# Designing a minibinder for a Bacteroidota DUF3108 domain-containing protein

How can a small helical protein cover a surface that is both oily and charged? This site on the DUF3108 domain-containing protein combines strands rich in aromatic and aliphatic side chains with loops bearing lysine, arginine and polar groups. A binder has to bury the former while giving the latter partners or access to water.

Target sequence: MNYLLLALCLGSFTCCQAQLVPSRQAYETKWAKPETGAMTWYVLRDTAAFELGSVTSQVVDSKDQLTLITTVTLKGMKGTWVDSSICAKATLKPIRHVSYNGQRDMVLDFDRVVTGFYTDKRLGKTTRISDTTRAAYFDSNIYPLLIRWLPLKEGFTQKLAIYDYNPSAKTGVITASVNEVSSSTYTSRKAGTRAVWLVDVTDEISNGKSRYFIDKADRKLWKQTIEAGGRSMMMVAVE

Starting binder: MSMKQFLEALEFNKDDFEDFKKEFREELKESGGNIKGLSAETKKRFEDFKEFFEGTDPDEKEELLELLNE

Folding the sequences together gives this model.
Amino acid sequence: MNYLLLALCLGSFTCCQAQLVPSRQAYETKWAKPETGAMTWYVLRDTAAFELGSVTSQVVDSKDQLTLITTVTLKGMKGTWVDSSICAKATLKPIRHVSYNGQRDMVLDFDRVVTGFYTDKRLGKTTRISDTTRAAYFDSNIYPLLIRWLPLKEGFTQKLAIYDYNPSAKTGVITASVNEVSSSTYTSRKAGTRAVWLVDVTDEISNGKSRYFIDKADRKLWKQTIEAGGRSMMMVAVE
Amino acid sequence: MSMKQFLEALEFNKDDFEDFKKEFREELKESGGNIKGLSAETKKRFEDFKEFFEGTDPDEKEELLELLNE
């Protein structure tokens, strides 16, 4: 038996990794600190970037829970667009996700059964949610934050089990995937050149592609690009 | 941010644009057709939609500009 054959067998075995679900080993807890941040949101067309709006985020740490609050402001939009996701701090097991904007409201309570409602404000129609799932999962709204807290290294891959509610498509447990992690740099106007992880992601919600520029020292998200629905977008941290 | 939120944002803004066009026409009528008489809020919102559609949808940008011609 030569070592080349043994190495190939080991490599093949690692390609069958199970999906990550909430657990005490799901993420590196040292990264999960209270934080606030803002990112400017652009759509890309040809060689130009056009500002669409902004996203602010806040991670709130309480006794046994983490809360992610995001606020989206789009150019021309009236009102507010706010998401709030609560999960267990120890495992990131989802507890509650609320999402409000001018077009619809959604509430998900994550227990033995996923319950809540979805109100389509244009139609004036409220749909009651009651979804019995067989598998553990993360809240789909949390997964971009979770990616920053994974044990990132060159060549790291991970599939994530996420729960998503979509009144027009597949609802339930689906997959988000970290497909590649590599090293690069990001030039910050205030902090100079930063070493970053480039993290390539797909999900079954959009079937699109995204790339995260995550600071190696403190896991700050400097930049995110998205290609979905025939469109290209980026978000850039506000300095 | 998820890729889903990006796609939802594009659809959400289209609904807001239809509402804005109605409000723009009403405010212009109340000012006697004088574009200079529009509120600062309406003027800012017009420029905000203009930049948004410049990047996303040139046909909708053209539709926005047609509001100036009545």

Nothing here is measured in a lab: the structures are computed, and every effect is judged from the modelled interface. Each mutant is compared with its parent, the best design so far, and all mutations are in the binder.

## 1. What does M1I do?

Binder M1, in the opening loop, rests on target W41, V55 and M235, and its backbone hydrogen-bonds to Q224.

Prediction: The mutation is predicted to be tolerated, and the parent stays. I1 loses target V55 but keeps the other contacts, which apparently suffice.

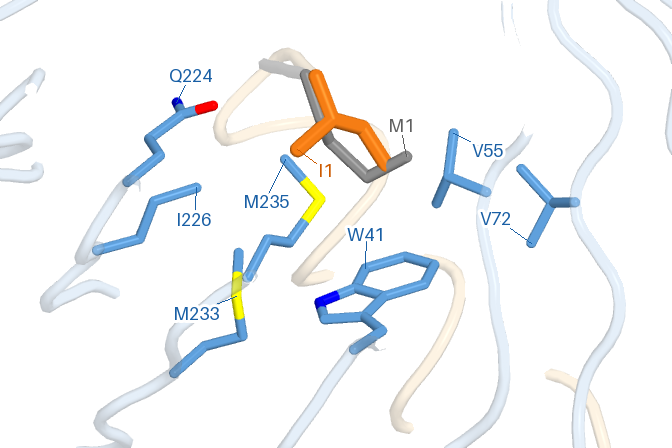
M1I near target W41, V55, Q224 and M235, with the old side chain gray, the new one orange and target residues blue. Each close-up shows one of several predicted models, with close polar atoms joined by dashes; the text goes by what most predictions agree on, which may be fewer bonds.

## 2. How does E54Q fare?

In helix 2, binder E54 lies against target F50 and hydrogen-bonds through its backbone to target R45.

Prediction: Predicted binding is unchanged, so the parent remains. Q54 keeps only the F50 contact, suggesting that neither the charge nor the hydrogen bond is essential.

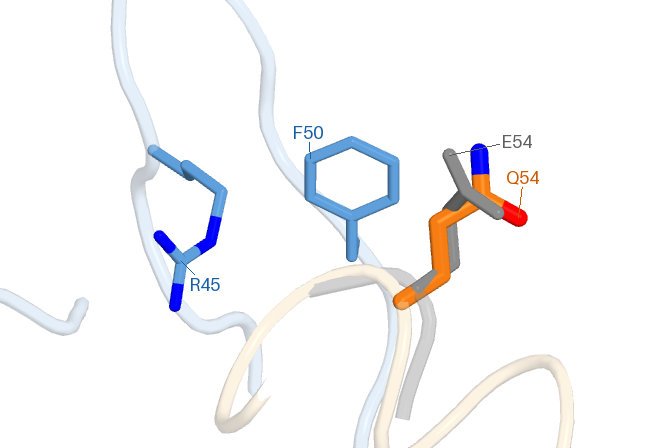
E54Q beside target R45 and F50.

## 3. What follows from D48P?

Binder D48, in helix 2, forms a salt bridge with target K75.

Prediction: This mutant is expected to be a far weaker binder and is dropped. It has no reliable bound structure to inspect. Proline lacks a backbone amide hydrogen and probably disrupts the helix here.

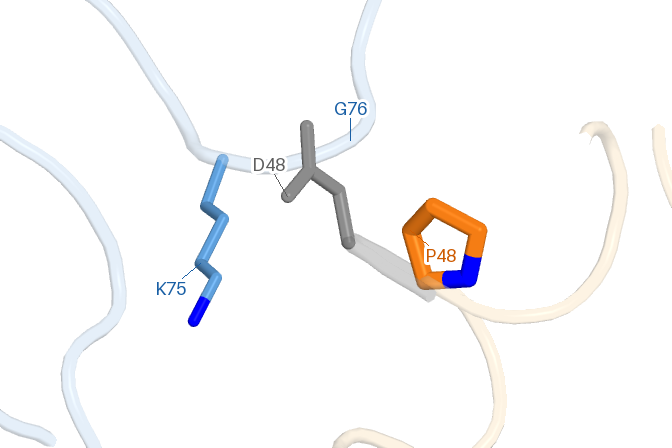
D48P beside target K75 and G76.

## 4. What do K4R, E41I, D48F and F49M do together?

In helix 1, binder K4 pairs with target D164, touches I205 and hydrogen-bonds to the Y165 backbone. In helix 2, E41 grazes target K78, D48 pairs with target K75, and F49 meets target G76.

Prediction: The modelled interface deteriorates sharply, and the set is discarded. R4 keeps target D164 and I205 but loses the Y165 bond, and I41 has no lasting contact. F48 reaches target F50, L52 and K75, M49 shifts to target M77, and binder M1 loses its bond to Q224. No single mutation can be blamed.

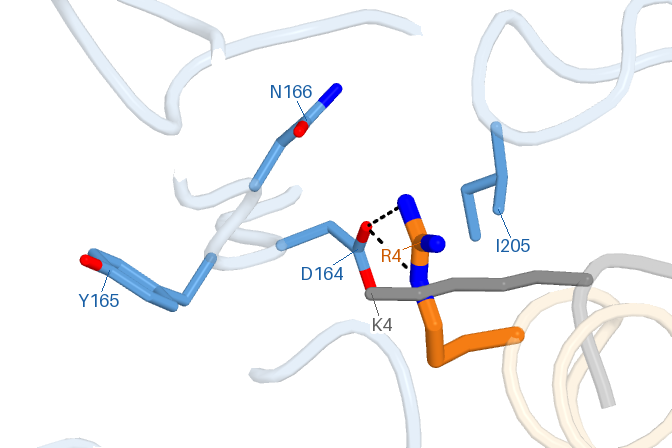
K4R near target D164, Y165 and I205.

## 5. What about N13Q, D15E, K44E and G55A?

In helix 1, binder N13 brushes target L74, K75 and M77, while D15 touches target Q103 and pairs with R122. In helix 2, K44 has no stable partner, and G55 skims target V43, R45 and F50.

Prediction: The combination is expected to reduce affinity and is not kept. Q13 grazes target L52, E44 stays unpartnered, and A55 meets target F50. E15 touches target R122 without a salt bridge, and binder E23 loses its bridge to K78. These lost charge pairs may contribute.

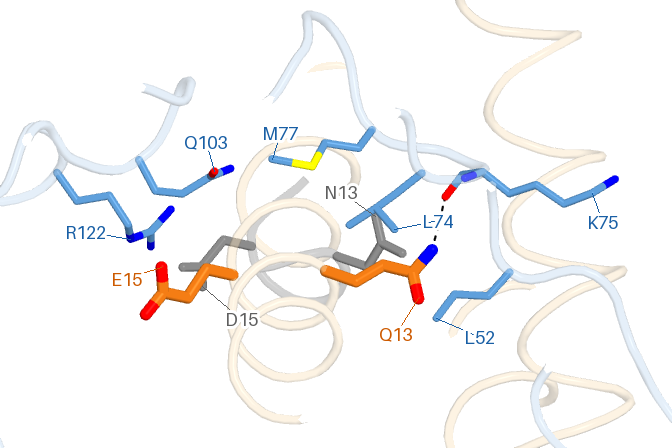
D15E and N13Q with target L52, L74, Q103 and R122.

## 6. What is the effect of E54K?

This reverses the charge of binder E54, which contacts target F50 and R45.

Prediction: No change in affinity is expected, and the parent stands. K54 keeps both the packing and the backbone hydrogen bond, neither of which seems to require an acid.

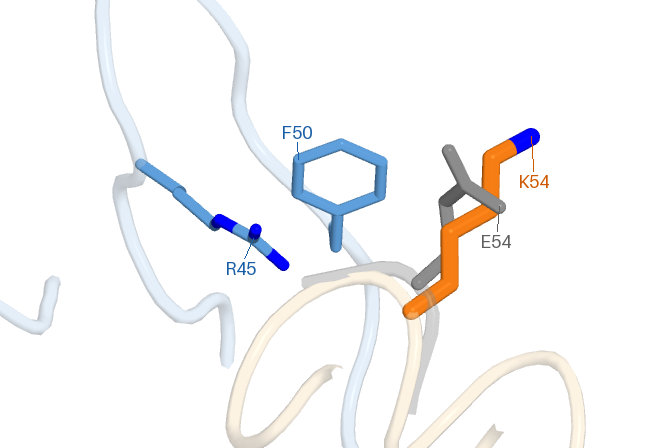
E54K beside target R45 and F50.

## 7. How does L10I fare?

Binder L10, in helix 1, only just reaches target R231.

Prediction: The mutation is expected to enhance affinity, and this mutant becomes the parent. I10 settles against R231, and the backbone of binder D15 gains a hydrogen bond to target R122. Branching nearer the backbone may fit the arginine's aliphatic stem better.

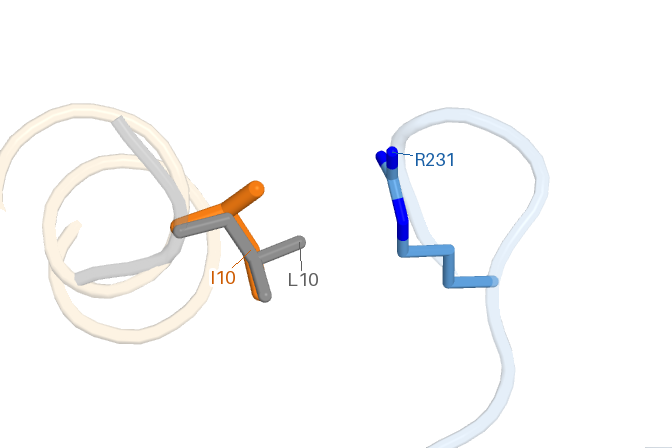
L10I beside target R231.

## 8. What does L7N do?

Binder L7, in helix 1, sits against target S206 and A228.

Prediction: The swap is predicted to be tolerated but is not adopted. N7 makes no persistent contact. Binder M3 shifts onto target A228 and M233, perhaps compensating.

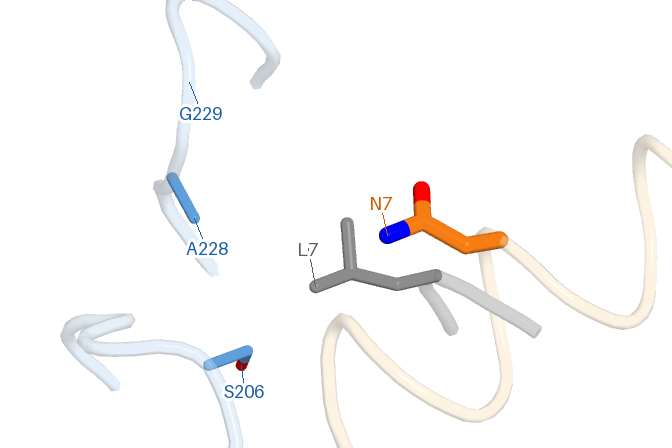
L7N near target S206, A228 and G229.

## 9. What follows from S2L, M3L, A9M and E23W?

Binder S2, in the opening loop, grazes target P144 and I226. In helix 1, M3 spans target V201–D203, G208–S210 and I226, A9 meets target W41 and L74, and E23 pairs with target K78.

Prediction: Predicted binding is reduced, so the parent stays. L2 covers target S140, N141, Y143 and P144, and M9 adds target W81. However, L3 gives up target V201–D203, and W23 loses the salt bridge. The extra hydrophobic bulk may fit poorly, though the individual effects are unresolved.

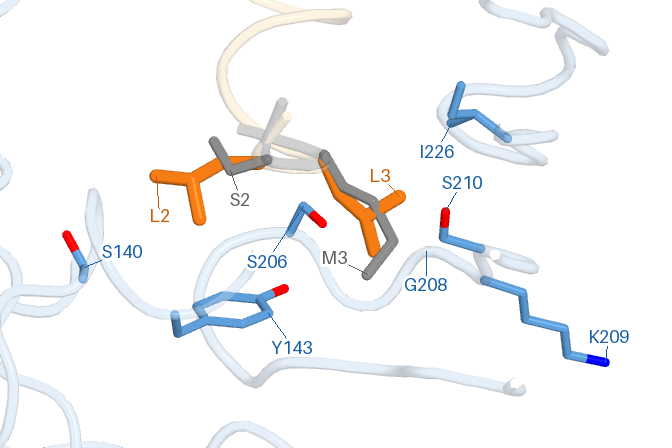
M3L and S2L near target S140, Y143, G208 and I226.

## 10. What about F12D?

The ring of binder F12, in helix 1, lies among target W81, N101, Q103 and R104.

Prediction: The modelled interface holds level, and the parent is retained. D12 touches Q103 and hydrogen-bonds to N101, so polar bonding may offset the lost aromatic packing.

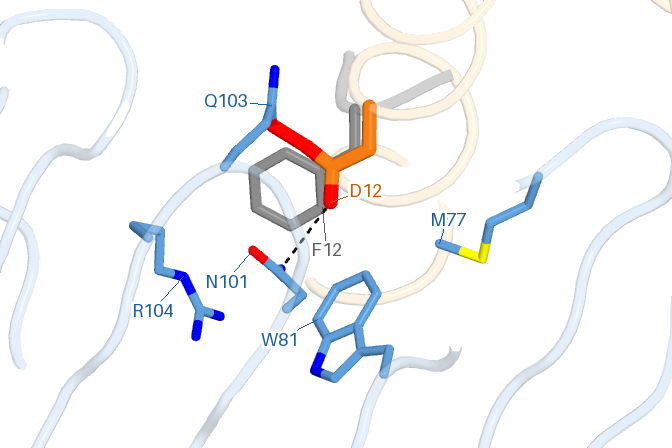
F12D among target W81, N101, Q103 and R104.

## 11. What is the effect of M3P?

At the start of helix 1, binder M3 stretches across target V201–D203, G208–S210 and I226.

Prediction: This change is predicted to be advantageous and is carried forward. P3 touches only G208 and I226, but binder S2 gains target Y143, Q5 hydrogen-bonds to target N141, and F6 regains target W41. Proline suits a helix's first turn and may position these neighbours.

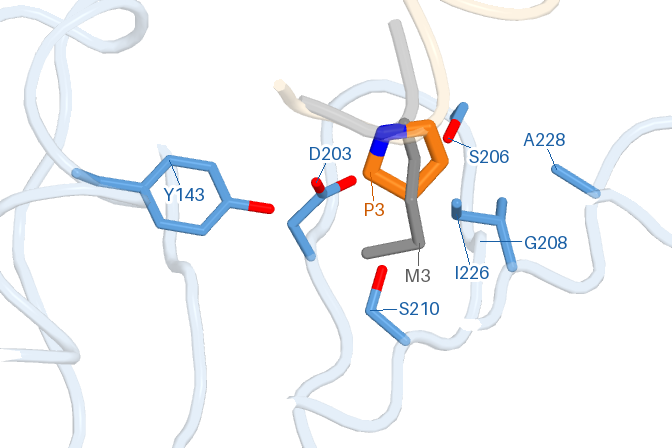
M3P near target Y143, D203, G208 and I226.

## 12. What does E8Q do?

In this parent, binder E8 in helix 1 makes only glancing contact with target W81 and R104.

Prediction: Expected affinity is about the same, and E8 stays. Q8 rests on W81, and the charge appears to matter little.

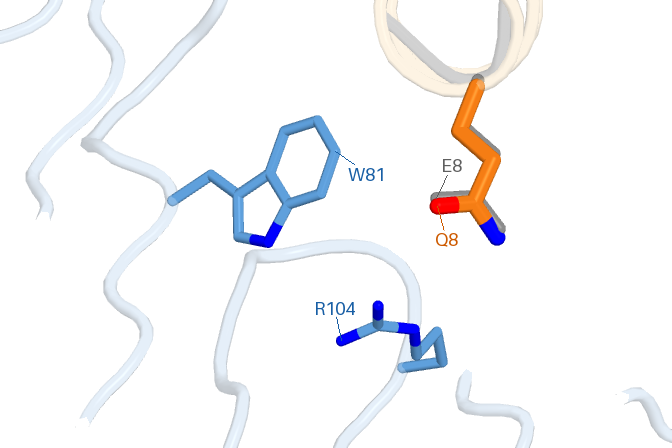
E8Q beside target W81 and R104.

## 13. How does N13H fare?

Binder N13 now touches target L74 and hydrogen-bonds to the backbones of K75 and M77.

Prediction: Predicted binding is unchanged, leaving the parent in place. H13 preserves the L74 contact and the K75 bond, apparently filling much the same role.

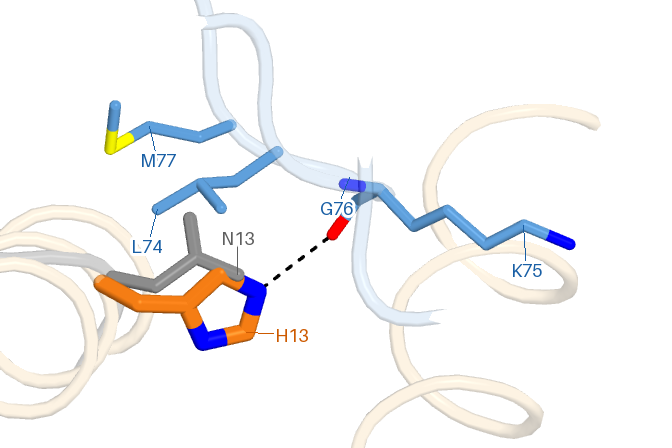
N13H near target L74, K75 and M77.

## 14. What do K4Y, F6M, N13H and D48G do together?

Binder K4 engages target D164, Y165 and I205, while F6 sits on target W41, I226, M233 and M235. N13 holds target L74, K75 and M77, and D48 touches target K75.

Prediction: The mutant is expected to be a stronger binder and becomes the parent. Y4 hydrogen-bonds to target N166 and lies along I205 and S206, while M6 keeps the partners of F6. H13 meets target L74, G76 and M77 and bonds to the K75 backbone, and G48 hardly reaches the target. The tyrosine's contacts may help, but only N13H has been tried alone, with a neutral result, so credit belongs to the set.

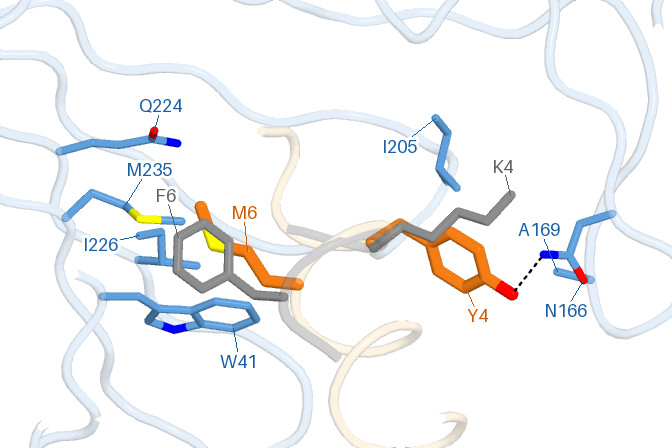
F6M and K4Y with target W41, N166, I205, I226 and M235.

## 15. What about Y4L, E8Y, K14Y and R45L?

In helix 1, binder Y4 contacts target N166, I205 and S206, E8 touches target W81, and K14 sits near the similarly charged target R231. Binder R45, in helix 2, bonds to the target G76 backbone and lies against positive K78.

Prediction: The set is predicted to be damaging and is dropped. L4 touches target D164 and I205 but loses the N166 bond, and L45 touches target G76 and K78 without a hydrogen bond. Y8 gains bonds to target D164 and N166, and Y14 to R231, while binder I10 leaves R231. The losses plausibly outweigh the new bonds and relieved repulsion.

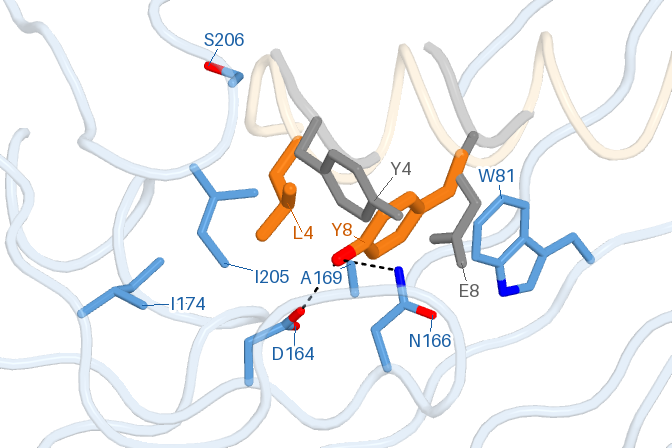
Y4L and E8Y near target W81, D164, N166 and I205.

## What does this target want from a binder?

The best design is mutant 14, carrying M3P, K4Y, F6M, L10I, N13H and D48G. Its predicted binding is greatly improved over the start, with a confidently modelled interface.

Final binder: MSPYQMLEAIEFHKDDFEDFKKEFREELKESGGNIKGLSAETKKRFEGFKEFFEGTDPDEKEELLELLNE

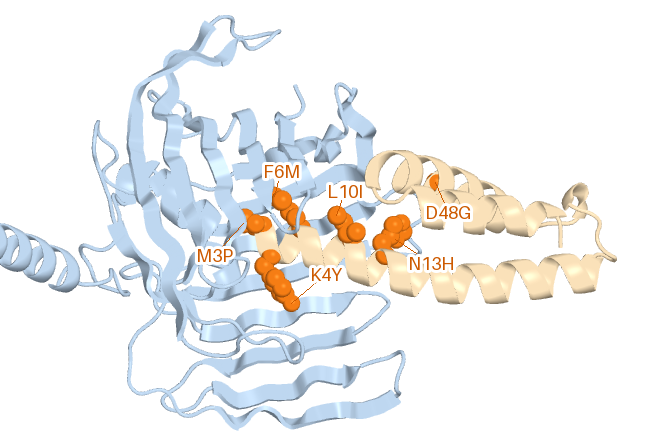
The final complex, with the target pale blue, the binder pale orange and side chains that differ from the start as orange spheres.

The predictions favor an interface carried mainly by the binder's N-terminus and first helix. They favor hydrophobic side chains at positions 1 and 6 against target W41 and M235, proline at 3 beside target G208 and I226, and isoleucine at 10 against target R231. Tyrosine at 4, bonded to target N166, is supported only as part of a group. Position 13 accepts asparagine or histidine as a hydrogen-bond donor to the target K75 backbone.

Around this core, the favored design pairs binder D19, E23, E51 and D57 with target R122, K78, K75 and R231, respectively. Binder positions 7, 8, 12 and 54 tolerate the single polar substitutions tried. The predictions argue against proline within helix 2 and, less directly, against combinations that give up existing salt bridges or hydrogen bonds for added bulk.